Q: The target is a NUDIX hydrolase from Chloroflexota: MSKRARREVWAAGGVVYRRVDGRIEVVLVARTDEGLWALPKGKPHAGESVEETALREVAEETGLDVAIDTMNGEARRIGSISYRYGGSPDGIPRVRKEVHHFLMHALGGDIAHHDAEHDLVGWYDIHEAAKRMTYSNERSIVERAGALIADGVAAP

The starting design is an 87-residue minibinder: MNILGIDLDKLKPPDRRNVERNLRLLERLRRKAARARDPEQKRRLEAAAESIRTAIQELADILINQGISVDDSFDDLKEEAEEYLRE

Folding the sequences together gives this model.
Amino acid sequence: MSKRARREVWAAGGVVYRRVDGRIEVVLVARTDEGLWALPKGKPHAGESVEETALREVAEETGLDVAIDTMNGEARRIGSISYRYGGSPDGIPRVRKEVHHFLMHALGGDIAHHDAEHDLVGWYDIHEAAKRMTYSNERSIVERAGALIADGVAAP
Amino acid sequence: MNILGIDLDKLKPPDRRNVERNLRLLERLRRKAARARDPEQKRRLEAAAESIRTAIQELADILINQGISVDDSFDDLKEEAEEYLRE
């Protein structure tokens, strides 16, 4: 007997970092009147890869020109978060959602040119960013990014 | 406040707004199902409403018990409910 059907959906984004005087800063997006502090991410357009989605959504939401860090020719993926909801085994399919996060650096751009989805985009010390994050899963992504950066990703 | 077993007071403001918006759409869908004259359409709308109700509860449980973001999933659920409301 086949198992219940499951619909797979996903989003992608990343942690954009820079080094300032030996410290690491990362980009957060915010809706400050709601107390929402988050990482930039969003849903794919038709035909996009995970990396293409991450780059487009981060660039749109932050106003920055970004690139995904590489190690040994492979994209530096920080991790992903998944959860499930909805449906029943015999009816509308249960949804599994996965959000992929990549380590990124800025090539240019200006955070003042961010889109209207958030009212604030800013650079924050990585430890302060982690404290400010609204959701524990995104805080964990930022902490993991810090560990990856410390392990020898070349500073842009 | 407790609606459909969801304690709205435990949700952060953006999450509460998402849940409340989807609950309003669910109520509209239930009213459309109740008014449907075609038995096949009525059954389809009732099944959709039940699936959407279950999704709202599970997403709210994730927010309350795990504290993780599900924001894009409420947008997807809203679009699904609106599609049924347009039929």

Where do they meet?

A: The binder's second and third helices and their connecting loop cover the target's strand residues Tyr83 and Tyr85. That loop also meets target residues Tyr135 to Asn137, while the first helix reaches target Glu34. Every structure and binding outcome here is computed, not measured.

Q: Suppose Asp76 to Leu is introduced into the binder's third helix. What happens to binding?

A: It probably weakens. Asp76 forms a salt bridge with target Lys43, which leucine cannot make. The candidate has no reliable bound structure, so that explanation is an inference.

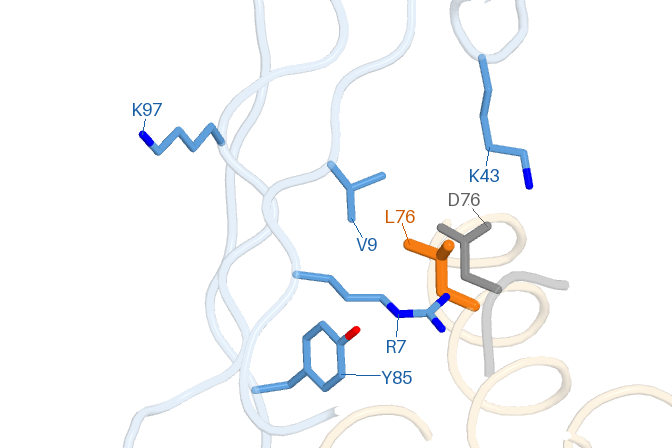
Asp76 to Leu, with the old side chain gray, the new one orange, and target residues including Lys43 and Tyr85 blue. Only one of the repeated predictions is pictured each time, with dashes for its possible hydrogen bonds; the text follows the consensus of the predictions, so the two can differ.

Q: Does Asp76 to Gln make a better binder?

A: No, a predicted worse one, with no clear placement on the target. Glutamine is polar but neutral, suggesting that polarity cannot replace the charge facing target Lys43.

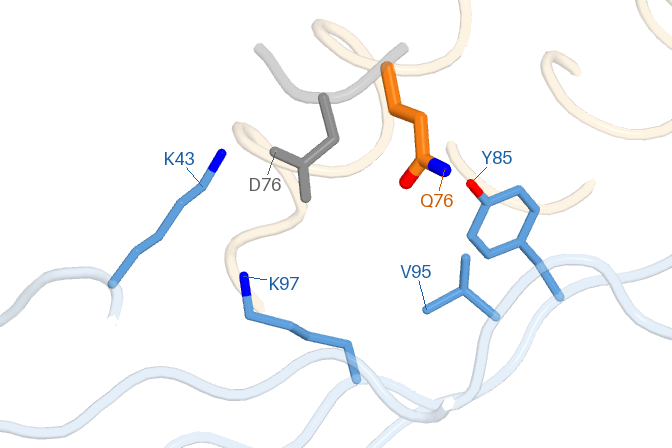
Asp76 to Gln, with target Lys43, Tyr85 and Lys97.

Q: What happens to binding with Pro14 to Asn, in the first helix?

A: It likely stays put. Proline's contact with target Glu34 gives way to a hydrogen bond with target Arg31, apparently an even trade. Pro14 stays.

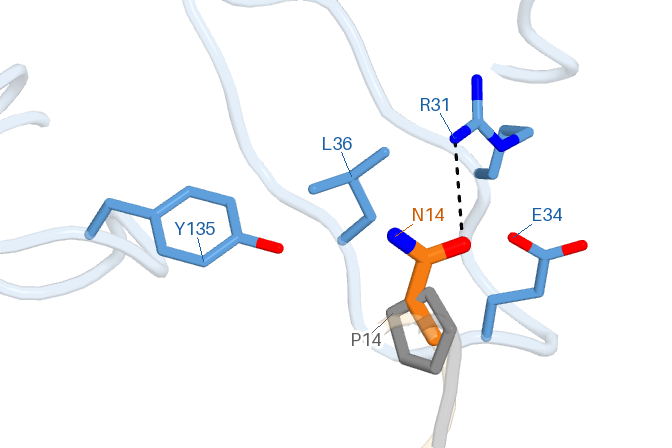
Pro14 to Asn, with target Arg31 and Glu34.

Q: Would you expect Ser73 to Phe, in the third helix, to destabilise the complex?

A: Yes, it is likely destabilised. Ser73 hydrogen-bonds to target Tyr83 and nestles against both Tyr83 and Tyr85. The new contacts are uncertain, but a phenyl ring cannot keep that bond and may not fit.

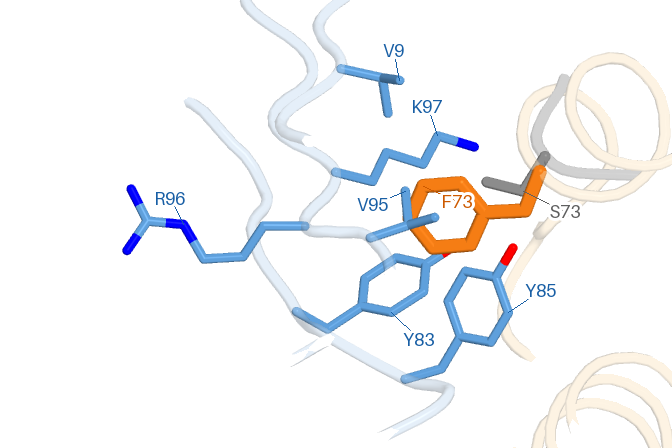
Ser73 to Phe, with target Val9, Tyr83 and Tyr85.

Q: Suppose the substitution is Ser73 to Glu instead. How does binding respond?

A: It probably weakens, again without a dependable bound structure. Both replacements are larger than serine and lack its hydroxyl, so the target's tyrosines may need a small hydrogen-bonding neighbour.

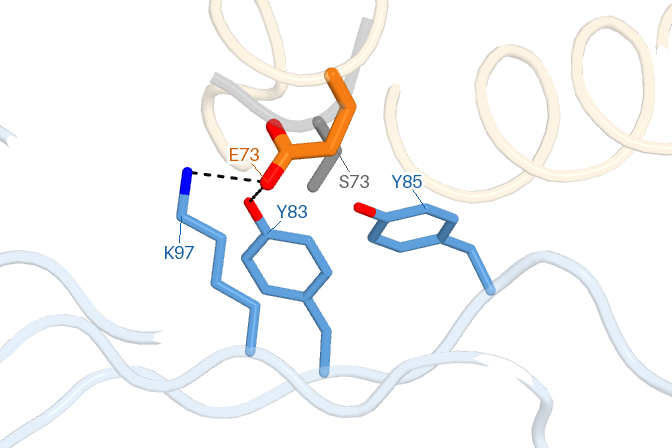
Ser73 to Glu, with target Tyr83, Tyr85 and Lys97.

Q: Does Ala55 to Phe, in the second helix, improve the binder?

A: No, it is predicted to be worse. Alanine's methyl group rests against target Tyr85. Where the ring would sit is unclear, but it may crowd an already close contact.

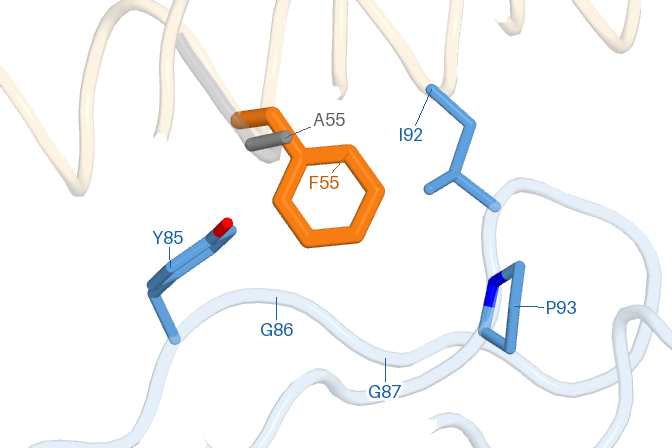
Ala55 to Phe, with target Tyr85, Gly86 and Ile92.

Q: What happens to binding with Ile62 to Asp, further along that helix?

A: It likely drops sharply. Ile62 lies against target Tyr83. The candidate cannot be placed with confidence, but aspartate plausibly removes hydrophobic packing and buries a charge beside the ring. The start remains the best design so far.

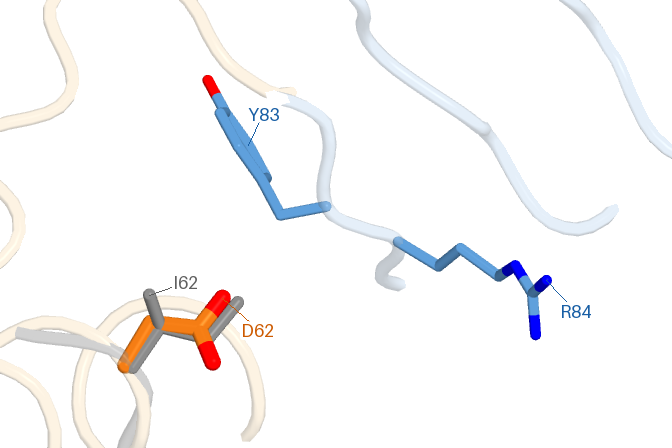
Ile62 to Asp, overlaid on the earlier design's pose, with target Tyr83 and Arg84.

Q: Would you expect Glu80 to Leu, in the third helix, to destabilise the complex?

A: No, it is likely stabilised. Glutamate only grazes target Arg7 and Ile92, whereas leucine settles against Ile92, probably a better match for that nonpolar side chain. This candidate becomes the best design so far.

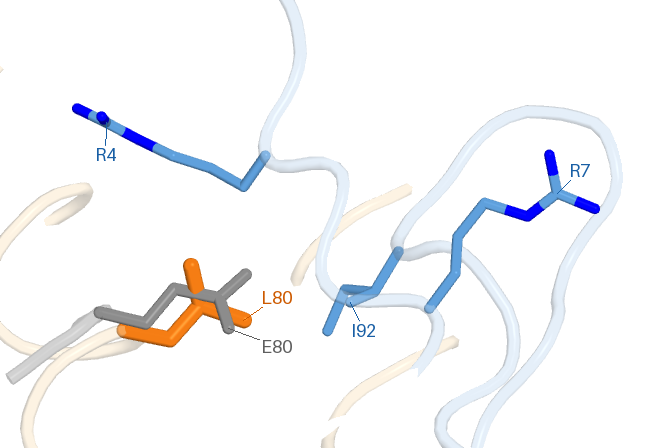
Glu80 to Leu, with target Arg7 and Ile92.

Q: Suppose Glu58 to Trp is added, in the second helix. What happens to binding?

A: It probably weakens greatly. Glu58 touches target Tyr85, hydrogen-bonds to the Gly86 backbone and pairs with Arg94. Tryptophan still meets Tyr85 but trades the other links for packing and a backbone hydrogen bond at target Arg84. Binder Arg17 also ends up near the like charge of target Arg31, so the bulky ring may shift the fit unfavorably.

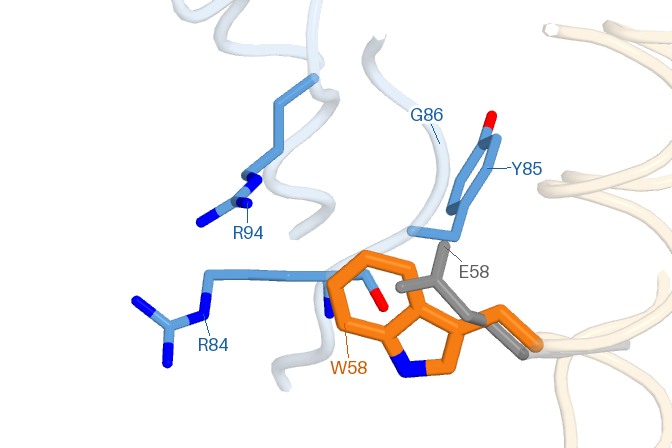
Glu58 to Trp, with target Arg84, Tyr85, Gly86 and Arg94.

Q: Does Ser69 to Asn, in the connecting loop, make a better binder?

A: Yes, it is predicted to. Asparagine keeps serine's contact with target Tyr135 and its backbone hydrogen bond to Asn137. Its longer side chain also hydrogen-bonds to target Glu138, which may explain the gain. Asn69 is carried forward with Leu80.

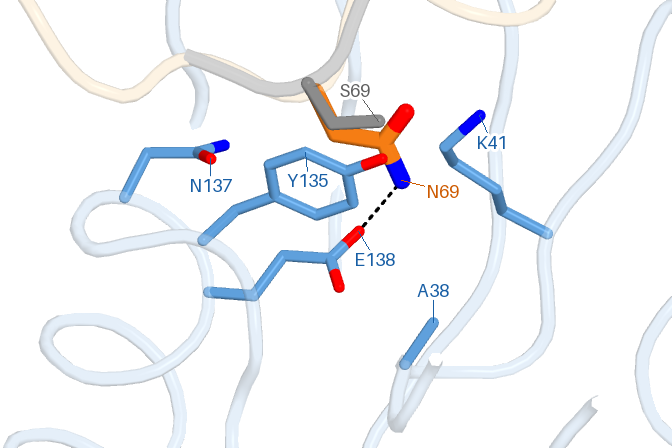
Ser69 to Asn, with target Tyr135, Asn137 and Glu138.

Q: What happens to binding with Gly67 to Glu, in the same loop?

A: It likely holds steady. The backbone-to-backbone hydrogen bonds with target Ser136 and Asn137 survive, and glutamate leans on Ser136. The main chain seems to do the work here, and Gly67 stays.

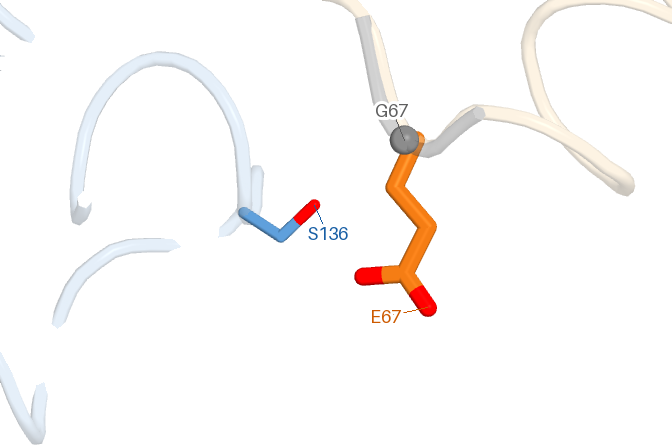
Gly67 to Glu, with target Ser136.

Q: Would you expect Asp72 to Glu, in the third helix, to destabilise the complex?

A: No, stability likely stays the same. Both acids pair with target Lys41 and touch Lys43. Glutamate adds a salt bridge to target Lys97, and the contacts do not explain why that brings no gain. Asp72 is retained.

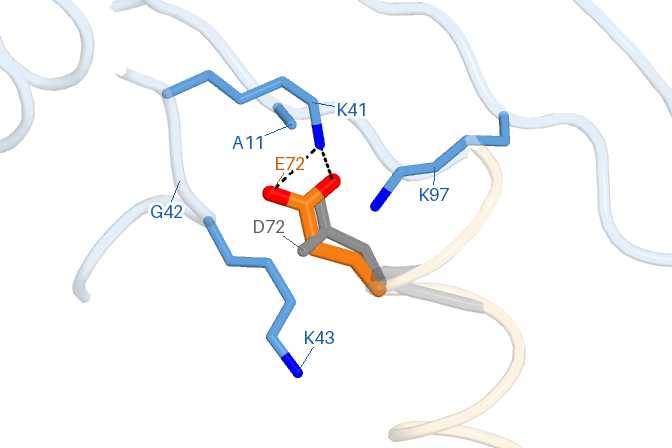
Asp72 to Glu, with target Lys41, Lys43 and Lys97.

Q: Suppose Asp71 to Phe is introduced next door. What happens to binding?

A: It likely improves. A salt bridge with target Lys41 is exchanged for packing against target Arg31 and Leu36. An aromatic ring suits both leucine and arginine's flat, charged group, and binder Asp72 still pairs with Lys41, perhaps making the loss cheap. Contacts around binder Ala47 and Ser51 also rearrange. Phe71 joins the best design so far.

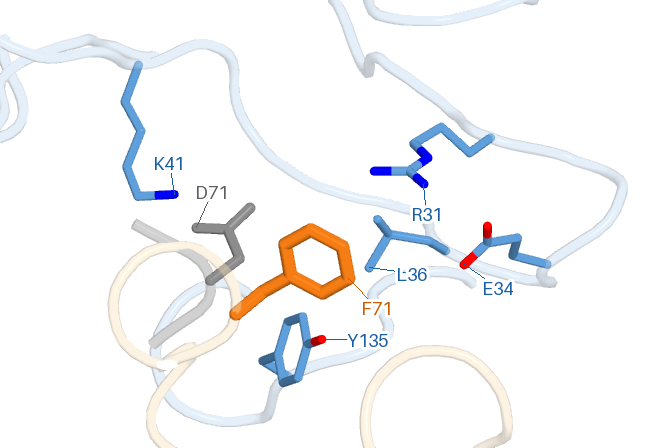
Asp71 to Phe, with target Arg31, Leu36 and Lys41.

Q: Does Ser51 to Leu, in the second helix, make a better binder?

A: No, it is modelled as worse. Serine touches target Gly87 and Ile92 and hydrogen-bonds to the Gly87 backbone. Leucine touches both, plus Gly86, but loses the bond. Its bulk may displace the binder, since Ala47, Ala55 and Phe71 lose contacts with target Ser88, Tyr85 and Arg31, respectively.

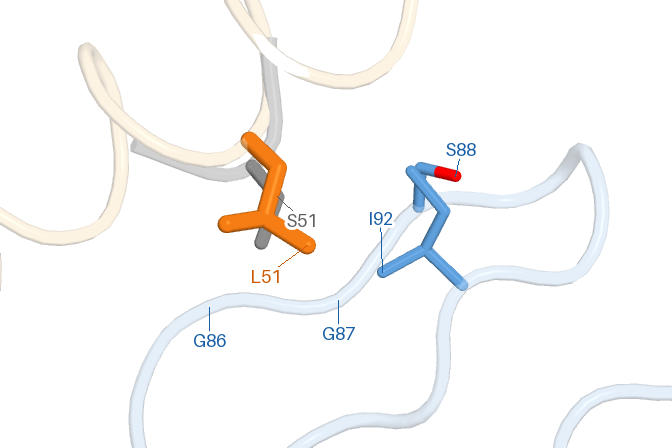
Ser51 to Leu, with target Gly86, Gly87, Ser88 and Ile92.

Q: What happens to binding in the Asp76 to Tyr candidate?

A: It likely goes down. Tyrosine lies against target Arg7 and Tyr85 but gives up the Lys43 salt bridge. As with leucine and glutamine, the missing charge is the plausible cause.

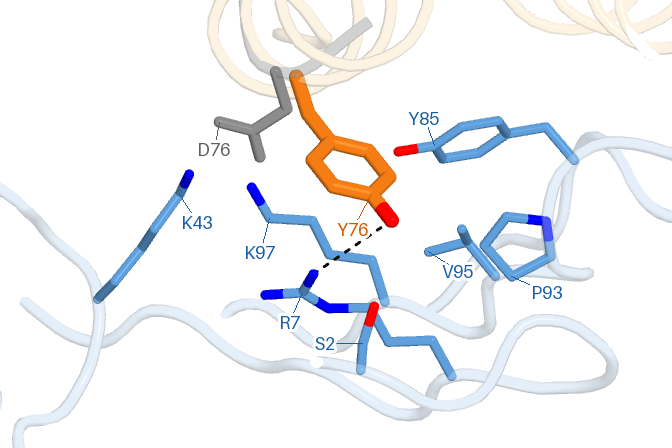
Asp76 to Tyr, with target Arg7, Lys43 and Tyr85.

Q: Would you expect Glu58 to Asp to destabilise the complex?

A: No, stability is likely unchanged, and Glu58 stays. The shorter acid keeps the contact with target Tyr85 and the Gly86 hydrogen bond but loses the Arg94 salt bridge. That bridge therefore looks dispensable, and its loss alone probably does not explain tryptophan's result.

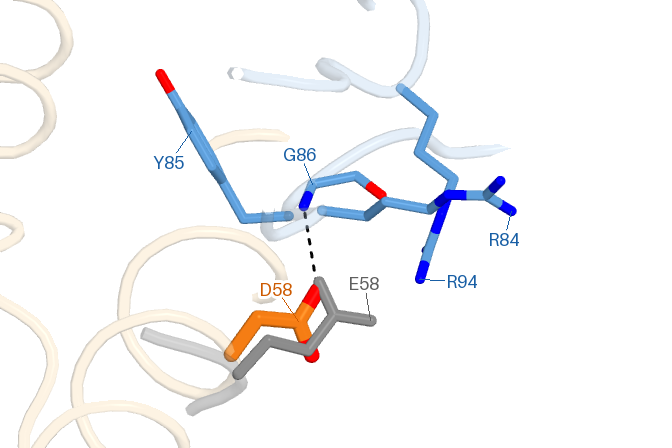
Glu58 to Asp, with target Tyr85, Gly86 and Arg94.

Q: Which design is best overall?

A: The one combining Glu80 to Leu, Ser69 to Asn and Asp71 to Phe. It is predicted to bind far better than the start, with a confidently modelled interface.

Its sequence is: MNILGIDLDKLKPPDRRNVERNLRLLERLRRKAARARDPEQKRRLEAAAESIRTAIQELADILINQGINVFDSFDDLKELAEEYLRE

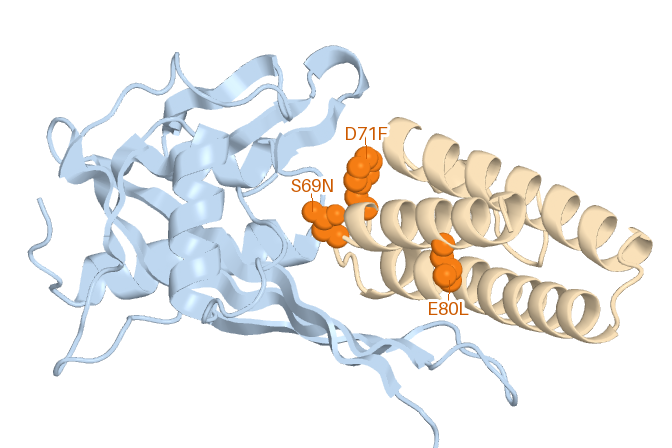
The final complex, with the target pale blue, the binder pale orange, and binder Asn69, Phe71 and Leu80 as orange spheres.

Q: What does this target want from a binder?

A: The predictions favor a close fit over target Tyr83 and Tyr85: nonpolar Leu59, Ile62, Ile68 and Val70, small Ala55, and the hydroxyl of Ser73. Around that core, they favor an acid at binder position 76 for target Lys43, either acid at 58 for the target's Gly86 backbone, and a small hydrogen-bonding residue at 51 for its Gly87.

They also favor an amide at binder position 69 reaching target Glu138, beside the loop's backbone hydrogen bonds, and an aromatic ring at 71 against target Arg31 and Leu36. Leucine is preferred to glutamate at 80, although in the final model binder Ser51 and Tyr84 make the contacts with target Ile92.

The changes they disfavor are bulk at binder positions 51, 55, 58 and 73, an acid at 62, and loss of the charge at 76.